The target is a DUF6876 domain-containing protein.

Target sequence: MTLSKSDLSQFYGTTAYHPWSILFRNMFLTDGAKHVAEEGNAYWLMDAIASHQPDCLKHQMLREIQFWKLERKGNGAVLTCKKDSGHKPTVRQEIEFTDFPLDEIALYVAPIDDRRYVIMLPTEN

Starting antibody Fv, with each chain numbered sequentially: VH: EVQLVESGGGLVQPGGSLRLSCAASGFILKLFFMHWVRQAPGKGLEWVASILLEASVTSYADSVKGRFTISADTSKNTAYLQMNSLRAEDTAVYYCARQNLKHLRYWGQGTLVTVSS VL: DIQMTQSPSSLSASVGDRVTITCRASQSEVPSVAWYQQKPGKAPKLLIYSNDILQSGVPSRFSGSRSGTDFTLTISSLQPEDFATYYCQQKFFLPVTFGQGTKVEIK

A model of the two together, with the target as the first chain:
């Protein structure tokens, strides 16, 4: 299965908030984020985003919404989290090697309620 | 504080053109779906167009396809609706709205467009 | 296109009454709706999203639910400030569609 950029633009909403990990029980995926995880073999990306949440949630703006981006660099990638596109990343993680099929992907994190958070495509926000 | 301010409405003849603006403050416009929603006098809400610059997505209601163009300027943090070939049935208050988690959380005050001879 | 059919189109009620508004989706794949309140001359205001989650600042007398393709907004004890027009909205499929509205009037 090959993840394509055009597939991502078709996700405007979600049917459910999907759990994926017993380690991150307060974190969920939308239909679009789940599609990325499955078709891009990228549950590791969802795990990485979830693992940074304790640090992210120290910042008031990141408790409201988080702007994540994965960008391919050579054989690896750089994962960043920003409060907007014009600020320095709050999180920057270098990934030595990945076979992620797209040159880049944007993912947002937002609260569902006061205890639960969801990873989603920008179009599903 | 998130704010949306529409402008550019007015009286225009059928077949004419008008450009609406939605000036955004308190957030980075390109990161969110922005919508135009209109309401004819005494009628319900009708979605018109959407743009998400971050994902290079635009979409339009069938009633306006080919006549209206939604766009945005990141340097001005402003969304636009170019309306061409206007018809009497385009008469409405036009709202811009920002999407947040699949709902329209923030709305502007609206700008009235009247298409009349 | 997804049709969202609201019922009733209007109703009259007294302060203190329980009011129920229903929005029916034309397809079962619509998982959730949002509800908006609109007063004359004002922009719509979000009340409820994801079927049953109240927007911050919305009184607890408002609630929402889903049964199949039927989505319901309930006002448990109508207050004078609740006289308005209410809209449901789905955004799961494009085009975005609203119900036609339900006007809630005093009496």
């Amino acid at each position: 299965m090959t993840l394509s950029k055009s597939d991502l633009s078709q996700f405007y909403g979600t049917t459910a908030y999907h759990p994926w990990s017993i380690l991150f029980r307060n974190m969920f995926l939308t239909d679009g984020a789940k599609h990325v995880a499955e078709e891009g073999n990228a549950y590791w990306l969802m795990d990485a985003i979830a693992s940074h949440q304790p640090d992210c949630l120290k910042h008031q703006m990141l408790r409201e919404i988080q702007f994540w981006k994965l960008e391919r660099k050579g054989n690896g990638a750089v994962l960043t989290c920003k409060k907007d596109s014009g600020h320095k990343p709050t999180v920057r993680q270098e990934i030595e090697f990945t076979d992620f099929p797209l040159d880049e992907i944007a993912l947002y994190v937002a609260p569902i309620d006061d205890r639960r958070y969801v990873i989603m495509l920008p179009t599903e926000n | 504080e998130v704010q949306l301010v529409e402008s550019g409405g007015g009286l225009v003849q059928p077949g004419g053109s008008l450009r609406l603006s939605c000036a955004a403050s308190g957030f980075i416009l390109k990161l969110f779906f922005m919508h135009w929603v209109r309401q004819a006098p005494g009628k319900g809400l009708e979605w018109v167009a959407s743009i998400l610059l971050e994902a290079s997505v635009t979409s339009y209601a069938d009633s306006v396809k080919g006549r209206f163009t939604i766009s945005a300027d990141t340097s001005k943090n402003t969304a636009y609706l170019q309306m061409n070939s206007l018809r009497a049935e385009d008469t409405a208050v036009y709202y811009c709205a920002r999407q947040n988690l699949k709902h329209l959380r923030y709305w502007g005050q609206g700008t009235l467009v009247t298409v009349s001879s | 296109d997804i049709q969202m059919t609201q019922s009733p189109s209007s109703l009259s009620a007294s302060v203190g009454d329980r009011v129920t508004i229903t929005c029916r989706a034309s397809q079962s794949e619509v998982p959730s709706v949002a509800w908006y309140q609109q007063k004359p001359g004002k922009a719509p205001k979000l009340l409820i999203y994801s079927n049953d989650i109240l927007q911050s600042g919305v009184p607890s007398r408002f609630s929402g639910s889903r049964s199949g393709t039927d989505f319901t907004l309930t006002i448990s004890s109508l207050q004078p400030e609740d006289f308005a027009t209410y809209y449901c909205q789905q955004k799961f499929f494009l085009p975005v569609t609203f119900g036609q509205g339900t006007k809630v009037e005093i009496k």

All structures and binding outcomes here are computed predictions, and none is measured in an assay.

## Round 1: heavy 28 and 102

Heavy Ile28Ser with heavy Lys102Arg is worth a look, because the pair greatly improves predicted binding. Ile28 only rests against target Asp84, whereas serine hydrogen-bonds to it, a natural match for a carboxylate. Arg102 keeps lysine's contact with target Gly13, gives up Thr14 and adds a hydrogen bond to Tyr17. Either mutation could be responsible, and both enter the current lead.

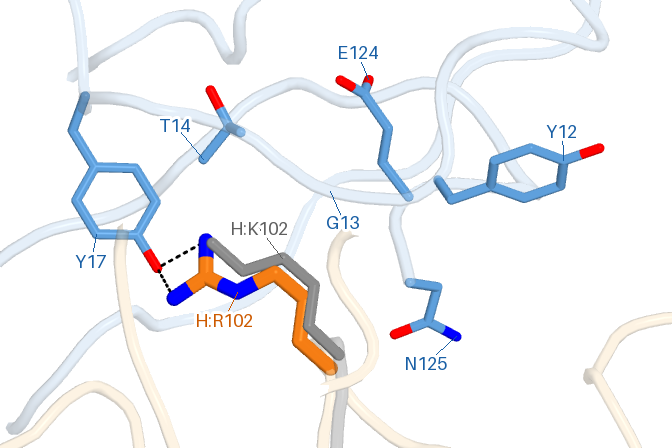
Heavy Lys102Arg near target Gly13, Thr14 and Tyr17, with the old side chain gray, the new one orange and target residues blue. In every panel, a dashed line is a polar contact in that particular model; the text follows the consensus of the predictions, so the two can differ.

## Round 2: heavy 31 and 54, light 31

After heavy Leu31Pro, heavy Glu54Asp and light Pro31Ile, the binder shows a large loss in predicted affinity. The original residues meet target Phe67, Ser85 and Tyr108 (heavy 31), Pro122 (heavy 54) and Thr15 (light 31). The variant cannot be placed reliably, so its contacts offer no explanation, and it is dropped.

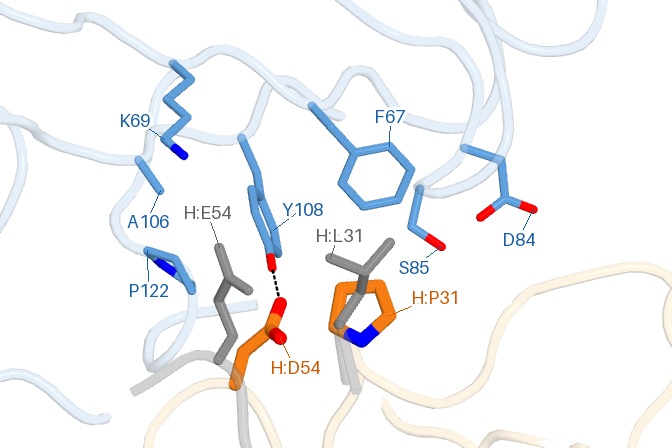
Heavy Leu31Pro and Glu54Asp with target Phe67, Ser85, Tyr108 and Pro122.

## Round 3: heavy 100, light 31 and 93

Swap in heavy Asn100Arg, light Pro31Ile and light Phe93Gly, and predicted binding ends up about level with the current lead. Arg100 reaches the backbone of target Glu64, where asparagine only grazes Asn125. Light Ile31 meets target Thr15 as proline does, and Gly93 brushes Tyr12. Light Phe92 trades packing against target Gly13 and Thr14 for a backbone hydrogen bond to Gly13. Gains and losses may cancel, and the lead stands.

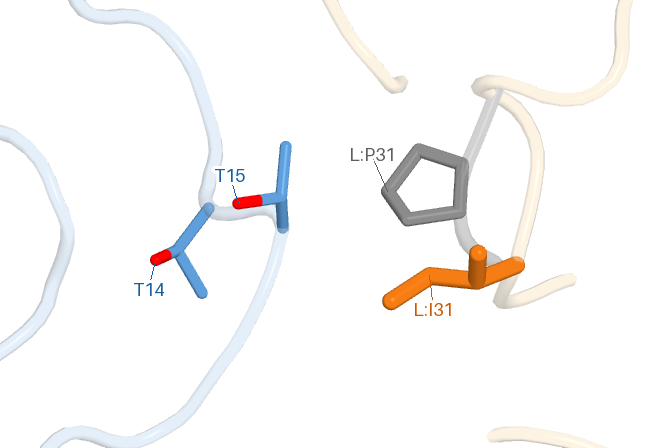
Light Pro31Ile beside target Thr14 and Thr15.

## Round 4: heavy 101

Heavy Leu101Tyr merits attention because it impairs predicted binding. Leucine lies against target Met120 and hydrogen-bonds through its backbone to Asn125. Tyrosine reaches further, to Ala110, Val118 and a hydrogen bond with Tyr17, but the pose shifts: heavy Phe32 loses target Ile65, and heavy Phe33 loses Tyr12. The ring seems to fit only at the expense of other contacts, so leucine stays.

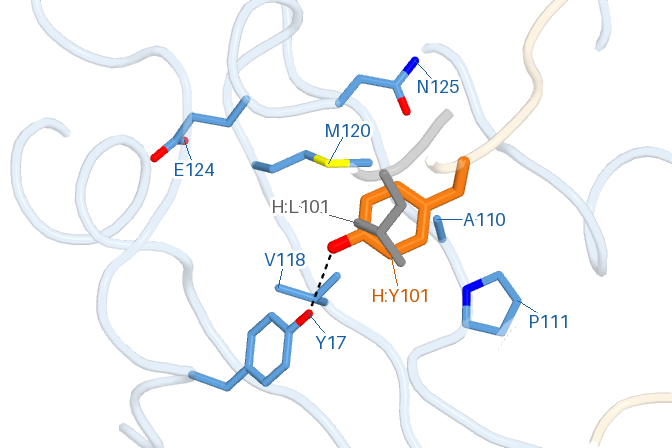
Heavy Leu101Tyr among target Tyr17, Ala110, Val118, Met120 and Asn125.

## Round 5: heavy 100, light 31 and 32

With heavy Asn100Arg, light Pro31Ile and light Ser32Asn, predicted affinity roughly matches the current lead. Arg100 again bonds to the backbone of target Glu64, and light Ile31 keeps Thr15. Asn32 skims target Thr14, where serine has no lasting contact. The added hydrogen bond brings no evident benefit, and the set is left behind.

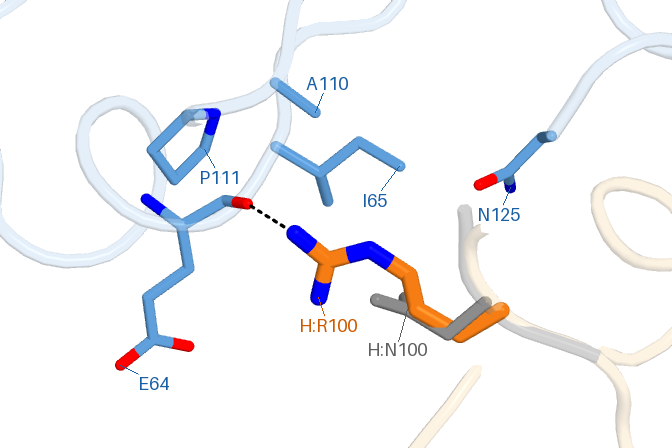
Heavy Asn100Arg near target Glu64 and Asn125.

## Round 6: heavy 31

Introduce heavy Leu31Pro alone and the predicted binding ends up far weaker. Proline still contacts target Phe67 and keeps the backbone hydrogen bond to Tyr108, even packing against that residue, but it loses Ser85. That modest change hardly explains the drop; proline's rigid ring may also strain the loop. This mutation could account for round 2 by itself, and leucine stays.

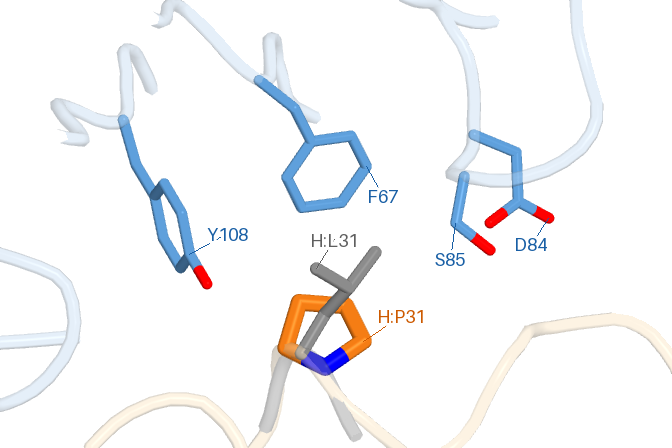
Heavy Leu31Pro with target Phe67, Ser85 and Tyr108.

## Round 7: light 31, 91 and 94

Light Pro31Ile, Lys91Gly and Leu94Lys deserve a look, because together they improve predicted binding. Ile31 retains target Thr15, position 91 only grazes Tyr12 before and after, and Lys94 gives up leucine's steady contact with Tyr12. Meanwhile heavy Arg102 gains packing against target Tyr12 and a hydrogen bond to the Thr123 backbone. The benefit may therefore be indirect, with no single mutation isolated. All three are carried forward.

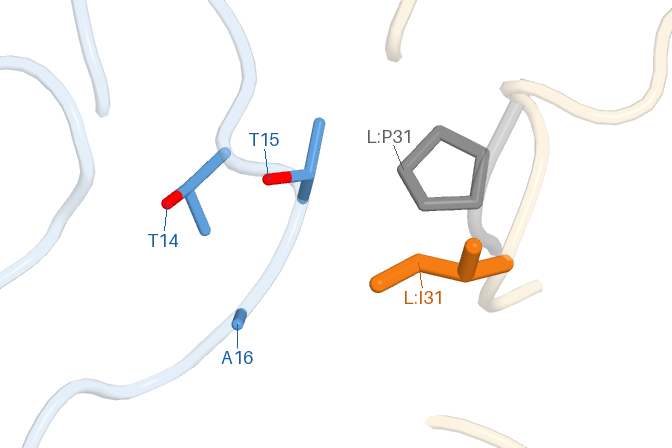
Light Pro31Ile near target Thr14, Thr15 and Ala16.

## Round 8: heavy 28 and 31, light 49

After heavy Ser28Ile, heavy Leu31Met and light Tyr49Pro, predicted affinity falls far below the current lead. Isoleucine cannot reproduce serine's side-chain hydrogen bond to target Asp84, methionine alters the group facing Phe67, and proline may distort the framework near target Ile112. Without a trustworthy pose these remain possibilities, and none of the mutations is kept.

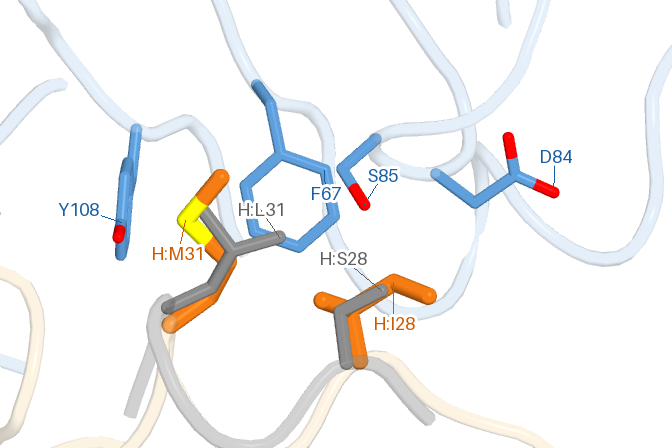
Heavy Leu31Met and Ser28Ile with target Phe67, Asp84, Ser85 and Tyr108.

## Round 9: heavy 102

Swap in heavy Arg102Tyr and the design is predicted to bind more weakly. Arginine hydrogen-bonds to the backbones of target Tyr12 and Thr123. Tyrosine instead bonds to the Glu124 backbone and lies against Gly13, Glu124 and Asn125, while light Ile31 and Phe92 lose target Thr15. Arginine's long, branched donor group appears better suited to these backbone carbonyls, and it stays.

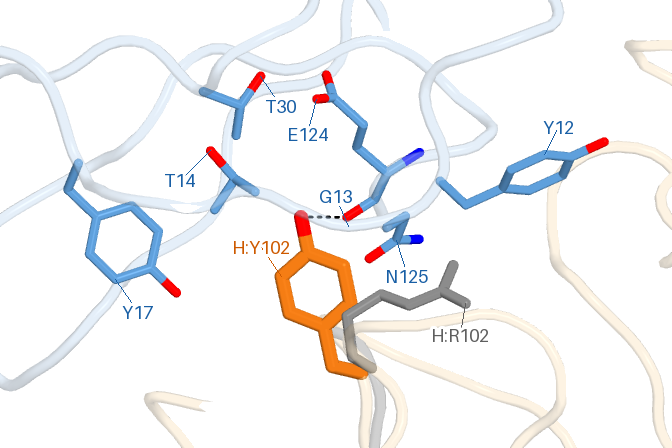
Heavy Arg102Tyr among target Tyr12, Gly13, Glu124 and Asn125.

## Round 10: heavy 101 and 102

Heavy Leu101Tyr with heavy Arg102Lys is worth examining, because the pair greatly impairs predicted binding. Tyr101 repeats its contacts from round 4. Lys102 keeps the positive charge but moves from target Tyr12 and Thr123 to Glu124 and Asn125. Heavy Arg105 gains a salt bridge to target Glu64, yet heavy Ser28 loses its side-chain bond to Asp84 and heavy Leu52 loses Thr123. The new contacts apparently cannot replace the old, and the lead is unchanged.

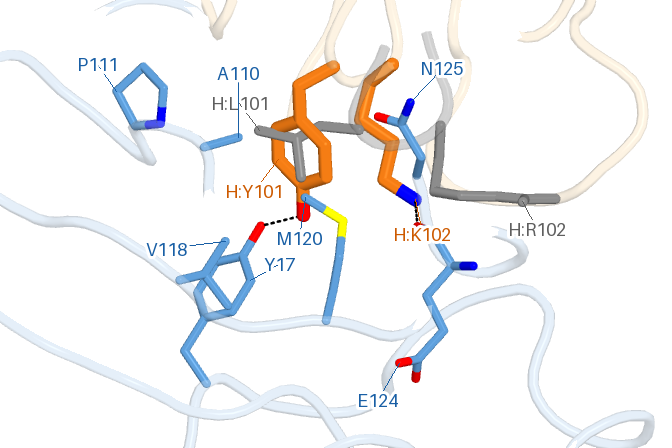
Heavy Leu101Tyr and Arg102Lys with target Tyr17, Met120, Glu124 and Asn125.

## Round 11: light 92

After light Phe92Lys, the binder shows a gain in predicted affinity. Phenylalanine spreads across target Gly13, Thr14 and Thr15. Lysine concentrates on Gly13, hydrogen-bonding to its backbone through both main chain and side chain, and heavy Arg102 also gains contact there. Glycine leaves its backbone accessible, which plausibly favors a flexible donor over an aromatic ring. Lys92 joins the lead.

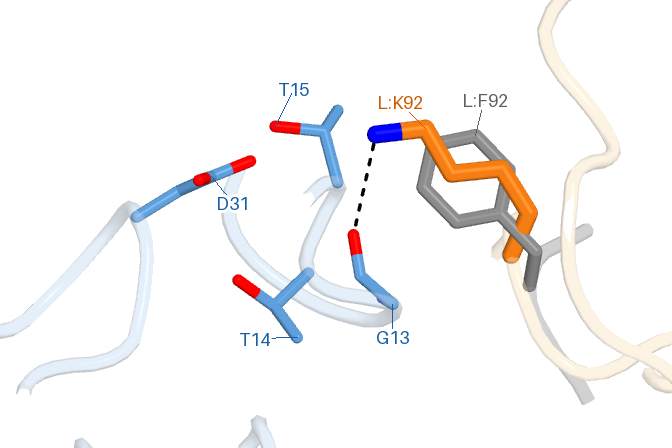
Light Phe92Lys beside target Gly13, Thr14 and Thr15.

## Round 12: light 95

Put in light Pro95Thr and the design ends up a stronger predicted binder. Neither residue touches the target consistently, so contacts do not explain the gain. Removing proline might let the loop carrying light Lys92 settle more comfortably. Thr95 is kept.

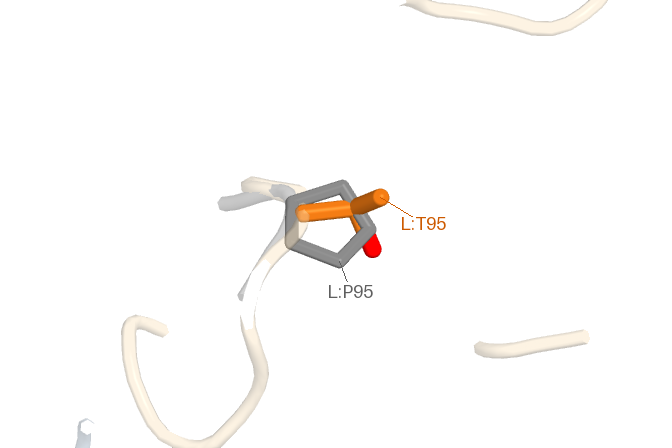
Light Pro95Thr, with no target residue close enough to be drawn.

## Round 13: heavy 102, light 53

Heavy Arg102Asp with light Ile53Val merits a look, because the pair weakens predicted binding. Val53 preserves isoleucine's contact with target Asp113, but Asp102 loses arginine's hold on Tyr12, Gly13, Thr123 and Glu124. Backbone bonds from light Lys92 to target Gly13 and from light Tyr49 to the Ile112 main chain are also reduced or lost. A short acid among carbonyls and near Glu124 is the likelier cause, though it is not tested alone. Both are discarded.

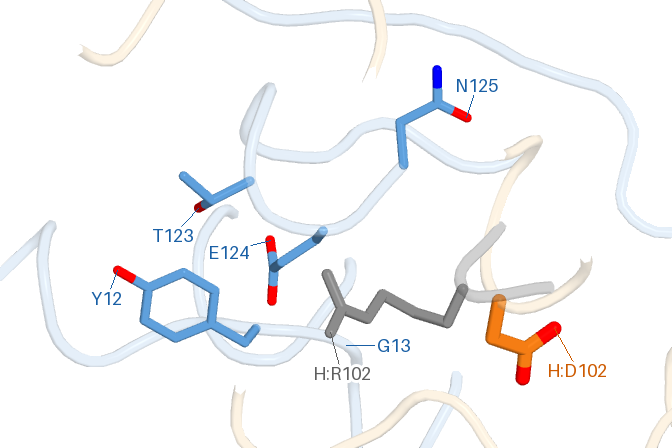
Heavy Arg102Asp with target Tyr12, Gly13, Thr123 and Glu124.

## Round 14: heavy 102

With heavy Arg102Phe, the binder shows a loss in predicted affinity. Phenylalanine rests against target Gly13 and Thr14 but cannot donate arginine's hydrogen bond to the Thr123 backbone. Light Lys92 also loses its side-chain bond to target Gly13. Bulk alone seems insufficient here, and arginine remains.

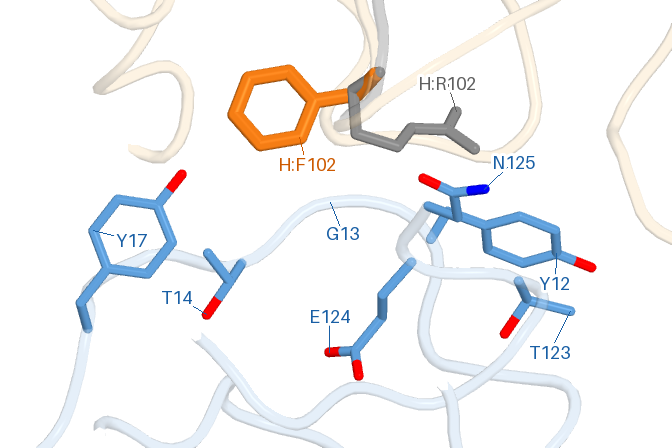
Heavy Arg102Phe near target Gly13, Thr14 and Thr123.

## Round 15: heavy 30

Swap in heavy Lys30Thr and the design is predicted to bind much like the current lead. Both residues only brush target Ser85, although heavy Leu31 gains contact with Asp84. This peripheral position appears tolerant, and the mutation is not adopted.

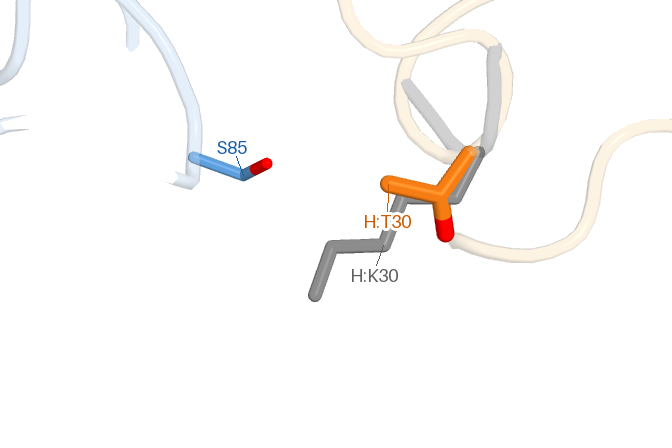
Heavy Lys30Thr beside target Ser85.

## Round 16: heavy 32

Heavy Phe32Lys is worth a look, because it sharply impairs predicted binding. Phenylalanine nestles against target Ile65 and Phe67, a hydrophobic patch where a charged amine would probably be poorly accommodated. The variant yields no dependable pose to confirm this, and Phe32 stays.

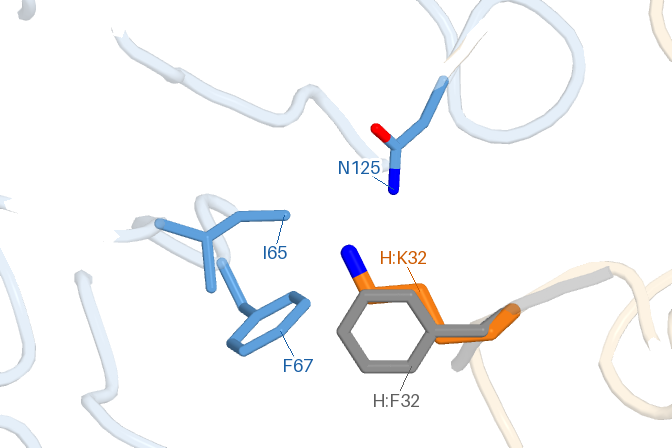
Heavy Phe32Lys, laid onto the earlier design's pose, with target Ile65 and Phe67.

## What the predictions favor

The best design is the lead from round 12, with a confidently modelled interface and far better predicted binding than the start. It carries heavy Ile28Ser and Lys102Arg, and light Pro31Ile, Lys91Gly, Phe92Lys, Leu94Lys and Pro95Thr.

Final sequences: VH: EVQLVESGGGLVQPGGSLRLSCAASGFSLKLFFMHWVRQAPGKGLEWVASILLEASVTSYADSVKGRFTISADTSKNTAYLQMNSLRAEDTAVYYCARQNLRHLRYWGQGTLVTVSS VL: DIQMTQSPSSLSASVGDRVTITCRASQSEVISVAWYQQKPGKAPKLLIYSNDILQSGVPSRFSGSRSGTDFTLTISSLQPEDFATYYCQQGKFKTVTFGQGTKVEIK

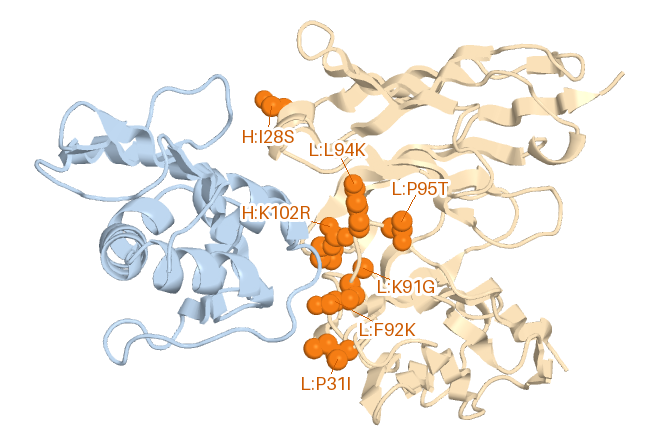
The final complex, with the target pale blue, the binder pale orange and side chains that differ from the start as orange spheres.

The predictions favor hydrophobic side chains on the target's nonpolar surface: heavy Leu31 and Phe32 against target Phe67 and Ile65, and heavy Leu101 against Met120. Heavy Phe33 and Leu52 add packing around target Tyr12, Pro122 and Thr123, though neither is varied.

At polar sites they favor well-placed hydrogen-bond donors: heavy Arg102 between target Tyr12 and the Thr123 backbone, and light Lys92 at the Gly13 backbone. A small hydroxyl at heavy 28 suits target Asp84 and Ser85, although its contribution is never isolated. Away from the contacts, threonine is preferred to proline at light 95.

They disfavor proline at heavy 31, lysine at heavy 32, tyrosine at heavy 101, and aromatic rings or, less certainly, an acid at heavy 102. Extra contacts appear to be of little use when they displace those already holding the interface together.